Researcher: The target is a PLAT domain-containing protein from a Rikenellaceae bacterium: MAETALYTISLTTDFEEWSRYNVFMMGSCRDVDGTSSDFVHLISKGSTDGNSFAPSTAAHRHLQLATPECAAFDLYIYVVANTLPSSRIIGQCPPFEVQLRICANGNEVYAKPHTVNQWGGATIYIEFPRK

The starting minibinder is: GKVRITIEKIPFFKTKDGKKRKLKMEVTFEIPEEDFDDDSIKDLEEIFEEEEKKHKEIEEKQKKRKNPSDLKAGQRLIIDRGVN

Predicted complex (target, then binder):
């Protein structure tokens, strides 16, 4: 029997300079027959004026995206720098972590930190159910 | 002079009504050349080459599926030297 779930995706971080980053989260939902059934997304912007010292909002530090009920789900997350990292020496800009948590019908099915390069950002791609 | 660095993230997706959408997230940085040398440029290019490998691996994984994904993604790094 094919199973469906309501997926909830949470992305959080305590990186002090998080306001330097914009985030785009995209999800493609599929029905039990494998056809596309819905698309969900979230765009969260840090600082838009180049003033990277503004604190991140609570919403920007705790991104949430939910799907309708679906049998399968593809997730893309882009993290991209909007202002320059504080150091111009790339080797002195250590990666930082974002915490990705995914629940299916309220039950945690994924919890893993992902590293973000301060210059190059990050691309995260996950398929559910996992194969 | 300065080095100008442009980073584009170009997600492509298909909405519920079947229409294809393309979003461009673009940022540009300018850094004095004395602060961002040829080694730094090479390091940045290598970072983006690794990101491109990830995108290609995802595309190959998606090609093996019975039902193709409605999500595609692209990125581009542009570096201009000698900017005043």

How does it sit?

Modeller: Its strands and helix cover a surface made mostly of target strands, including F24, M26, F39, Y76 and Y78, and reach the loop bearing the target's W119. Every structure and binding verdict here is computed rather than measured.

Researcher: Take D35N with L71A. Binder D35 grazes target R88, while binder L71 lies against target M26, G27, S28, F39, D74 and Y76. How would you describe the impact on binding?

Modeller: Negative, most likely. No reliable pose emerges. Alanine probably underfills that broad patch, though D35N may contribute.

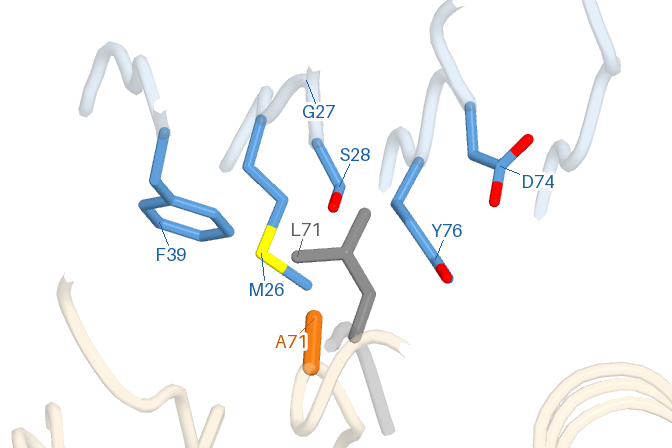
L71A by target M26, F39 and Y76, with the old side chain gray, the new orange and target residues blue. The close-ups each come from a single predicted structure, whose polar contacts are dashed; the discussion ignores those that don't recur across predictions.

Researcher: Is I31T with D35R a gain-of-binding candidate? Binder I31 touches target L84, R88 and W119.

Modeller: No, predicted binding is neutral. Threonine makes no lasting contact and arginine only skims target S86, S87 and R88, so this edge seems tolerant.

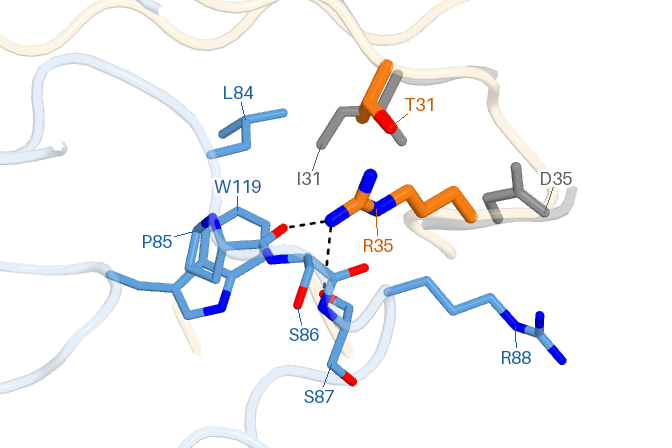
I31T and D35R near target L84, R88 and W119.

Researcher: Binder D43 brushes target I90, and binder R65 forms salt bridges with target D74 and E127. With D43S and R65N, does it hold on as well?

Modeller: Yes, about as well in the prediction. Serine rests on I90, while asparagine loses the bridges. Arginine's proximity to the positive target R30 may have offset their value.

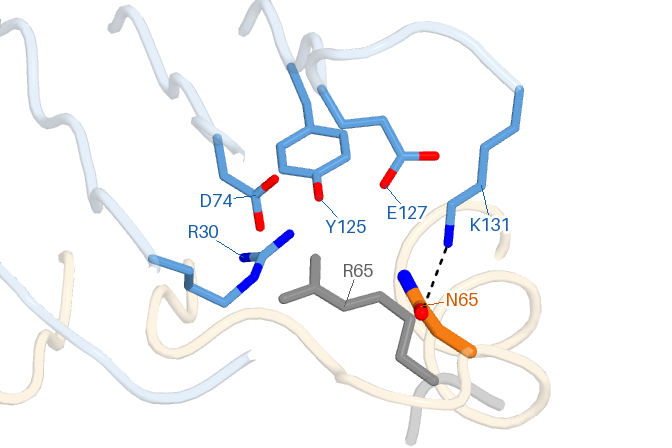
R65N near target R30, D74 and E127.

Researcher: Binder I47 touches target N117, and L71 occupies the patch around target M26. True or false: I47L with L71M boosts affinity.

Modeller: True, predicted affinity rises, making this the parent sequence. Both keep the same partners. Flexible methionine may fit more snugly, or leucine may suit the helix better; their effects can't be separated.

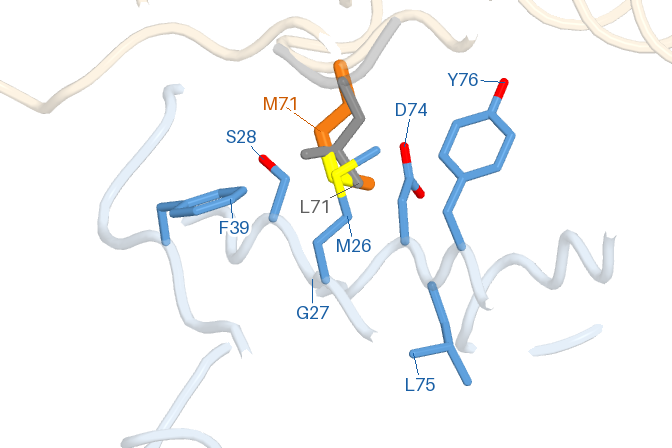
L71M among target M26, F39 and Y76.

Researcher: Binder V27 touches target N82, and D35 still grazes R88. True or false: V27L with D35Y changes binding very little.

Modeller: False; modelled binding deteriorates. Leucine adds target A81 and tyrosine barely reaches R88, while binder F29 loses target T83 and binder Q62 stops packing against target Y125. The extra bulk may shift the fit.

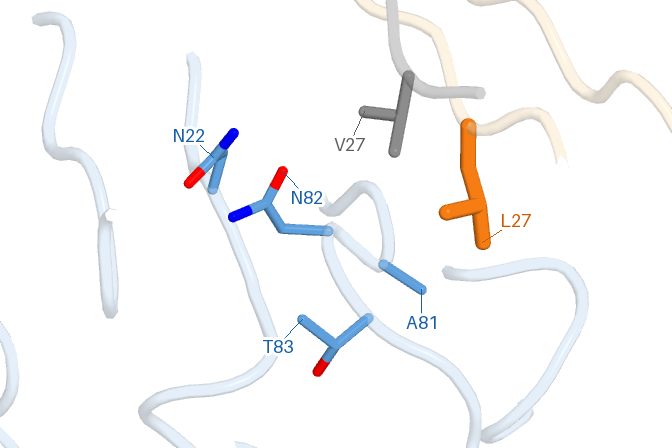
V27L beside target A81 and N82.

Researcher: Binder D70 hydrogen-bonds to target S36, and binder A73 meets target Y76 and Y78. What is the impact of D70E with A73Y?

Modeller: Probably negative. Glutamate loses the bond and tyrosine keeps only Y78. A large ring may not fit where alanine sat.

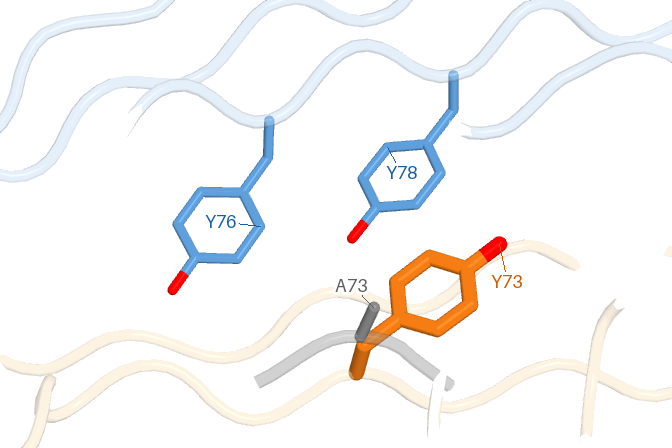
A73Y by target Y76 and Y78.

Researcher: Binder E51 hydrogen-bonds to target T123. Should E51H, paired with D35Y at the R88 edge, be considered a gain?

Modeller: No, predicted binding falls sharply, with no dependable pose. Histidine may fail to replace that bond, but D35Y also featured in an earlier loss.

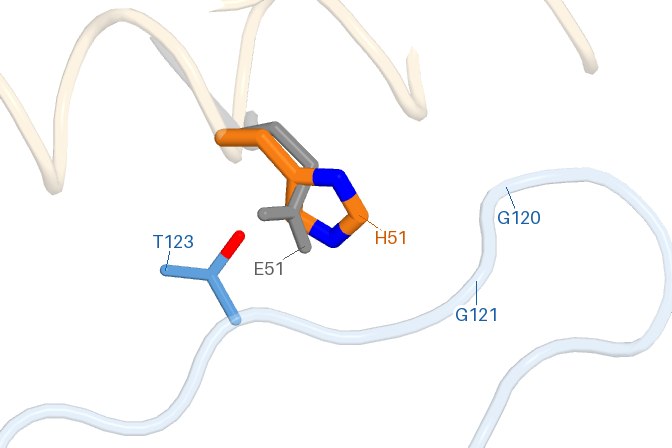
E51H near target G120 and T123, with the candidate laid onto the earlier design's pose.

Researcher: Binder K9 lies on target Y78 and V80, and binder L47 on target N117. Does the K9G, L47N candidate hold on as well?

Modeller: No, it is expected to hold far less well, and its placement is uncertain. Glycine could loosen the strand, and asparagine removes a hydrophobic helix contact.

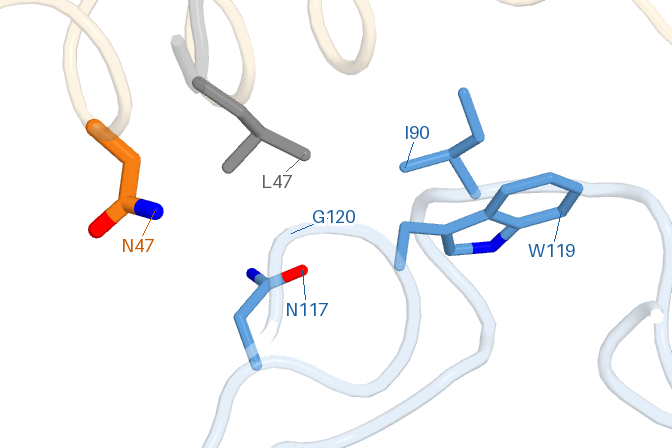
L47N near target N117 and W119.

Researcher: Binder I58 touches target Y76 and Y125, and M71 covers the M26 patch. True or false: I58V with M71F boosts affinity.

Modeller: False; computed affinity drops. Valine loses Y76, and phenylalanine retains only M26 and Y76. The rigid ring seems a poorer match than a flexible chain.

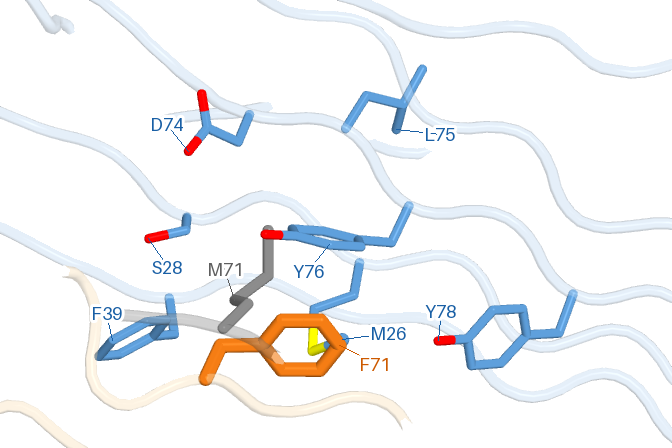
M71F near target M26, F39 and Y76.

Researcher: Binder I7 touches target V80, and binder P11 sits on target F24, M26 and Y78. True or false: I7R with P11I changes little.

Modeller: False; predicted binding improves greatly, and this becomes the parent sequence. Arginine hydrogen-bonds to the target backbone at W119 and G120. Isoleucine keeps proline's partners and, unlike proline, favors a strand. Either could drive the gain.

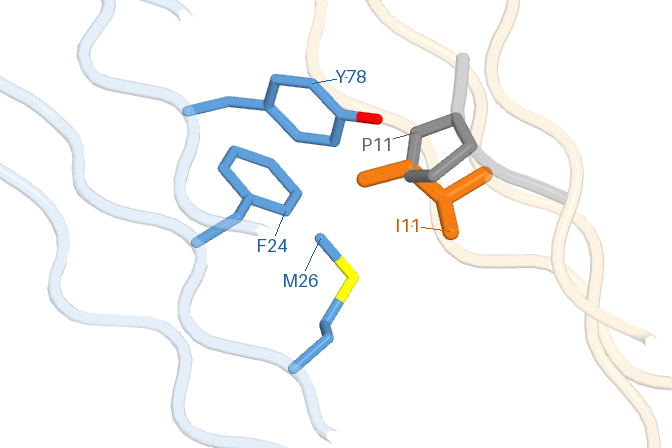
P11I against target F24, M26 and Y78.

Researcher: What is the impact of R7V with I11V, at those same backbone and hydrophobic sites?

Modeller: Negative, by the prediction. V7 has no stable partner, and V11 loses target F24. Both side chains are probably too short.

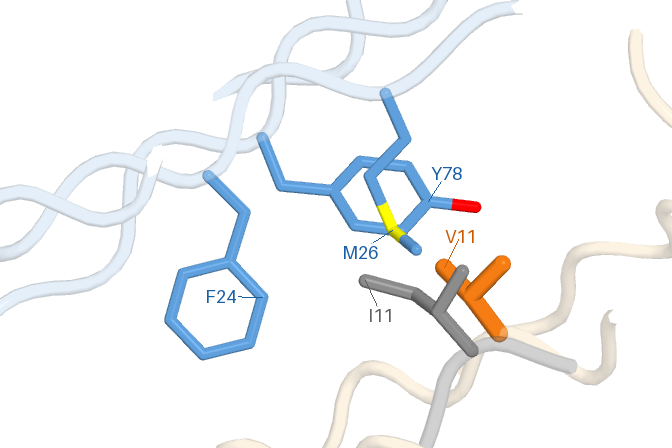
I11V near target F24, M26 and Y78.

Researcher: Binder F13 rests on target F39, and L47 now on target N117 and G120. Is F13A with L47P a gain?

Modeller: No, it loses heavily in the model, with no trustworthy pose. Alanine removes an aromatic contact, and proline probably disrupts the helix.

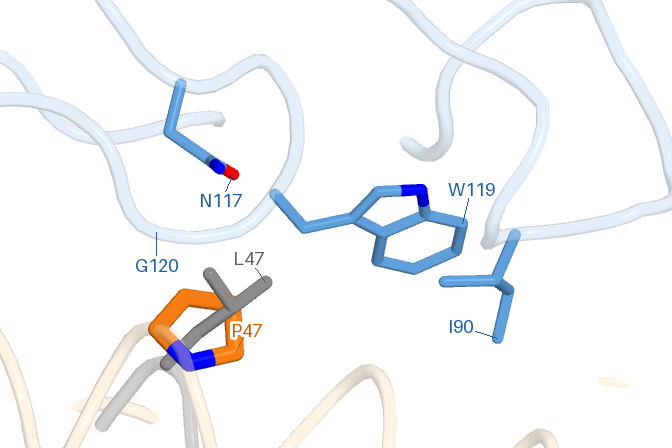
L47P near target N117 and G120.

Researcher: Binder L23 touches target H41 and I43, and D35 remains by R88. With L23F and D35T, does it hold on as well?

Modeller: Yes, predicted binding is about level. Phenylalanine adds target F39 without evident benefit, and threonine stays peripheral.

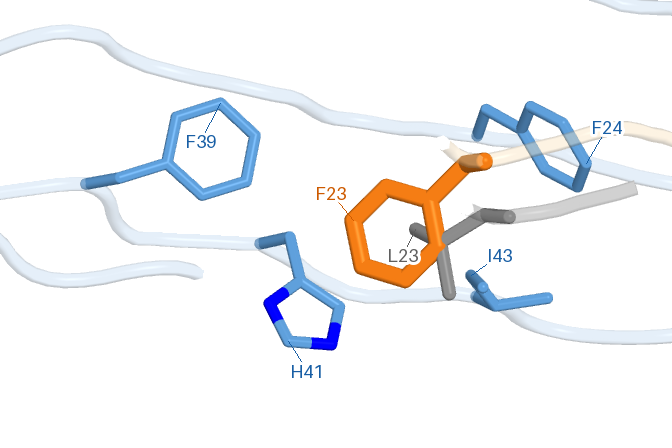
L23F beside target F39, H41 and I43.

Researcher: Binder N67 touches target G34 and T35 and makes a backbone hydrogen bond to target R30; D70 bonds to S36. True or false: N67R with D70K boosts affinity.

Modeller: False; modelled affinity stays level. Arginine keeps those contacts, while lysine loses S36. That bond looks dispensable, which points toward A73Y in the earlier D70E candidate.

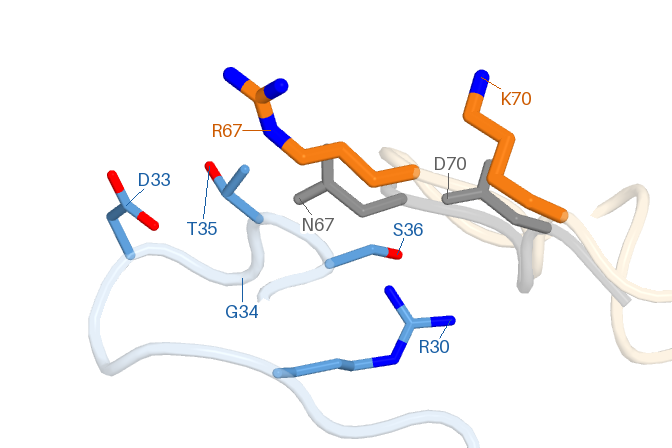
N67R and D70K near target R30, G34 and S36.

Researcher: Binder P68 skims target R30, and F13 rests on F39. True or false: F13I with P68N changes little.

Modeller: False; predicted binding deteriorates badly. Isoleucine keeps F39 and adds target M26, while asparagine has no steady partner. The contacts don't explain so large a drop; the aromatic ring or proline's stiffness may matter.

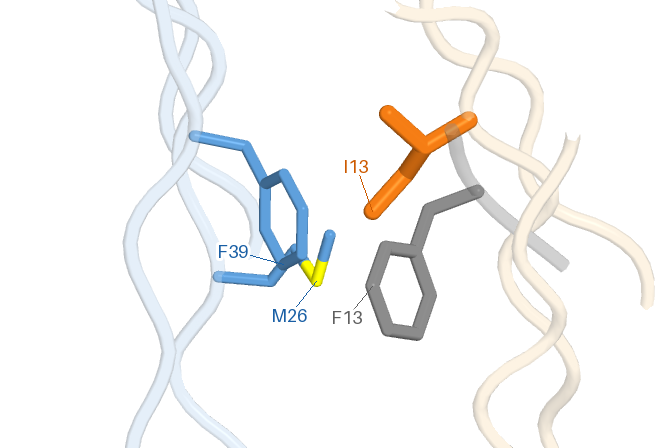
F13I by target M26 and F39.

Researcher: Binder K9 and H55 both now touch target Y78. How would you describe the impact of K9N with H55L?

Modeller: Positive, most likely, so it becomes the parent sequence. Asparagine keeps Y78, and leucine packs against target T123. Binder I10 gains a backbone hydrogen bond to Y78, and I11 reaches target Y76, suggesting a better-seated strand, although R7 loses its W119 bond.

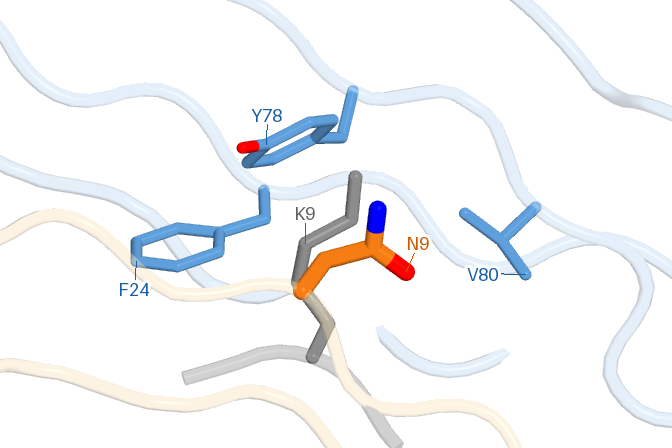
K9N near target F24, Y78 and V80.

Researcher: Which design is best overall?

Modeller: That last one, carrying I7R, K9N, P11I, I47L, H55L and L71M. It has a confidently modelled interface and is predicted to bind far better than the start: GKVRITRENIIFFKTKDGKKRKLKMEVTFEIPEEDFDDDSIKDLEELFEEEEKKLKEIEEKQKKRKNPSDMKAGQRLIIDRGVN

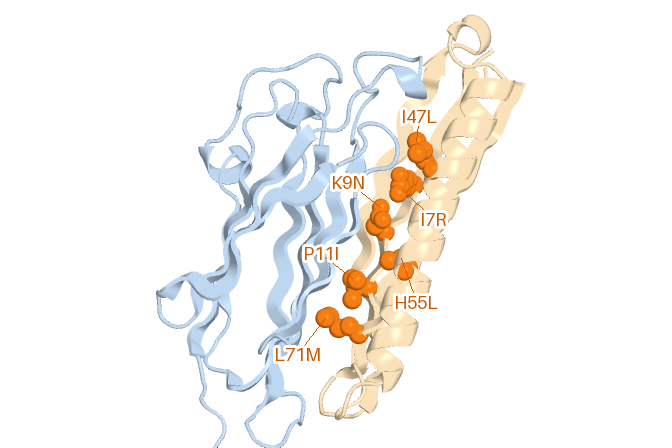
The final complex, with the target pale blue, the binder pale orange and side chains changed from the start as orange spheres.

Researcher: What does this target want from a binder?

Modeller: The predictions favor hydrophobic cover over target F24, M26, F39, Y76 and Y78: isoleucine at binder position 11, phenylalanine at 13, flexible methionine at 71 and a small residue at 73. They also favor binder R7 reaching the target's G120 backbone, N9 beside target Y78, and a helix presenting L47, E51, L55 and I58 to the stretch from target N117 to Y125. Binder positions 23, 31, 43, 65, 67 and 70 appear more forgiving.

They disfavor shrinking the central hydrophobic side chains, aromatic rings at binder 35, 71 or 73, glycine at 9, asparagine or proline at 47, and possibly replacing P68. Since the mutations come in pairs, each single-position preference remains an inference.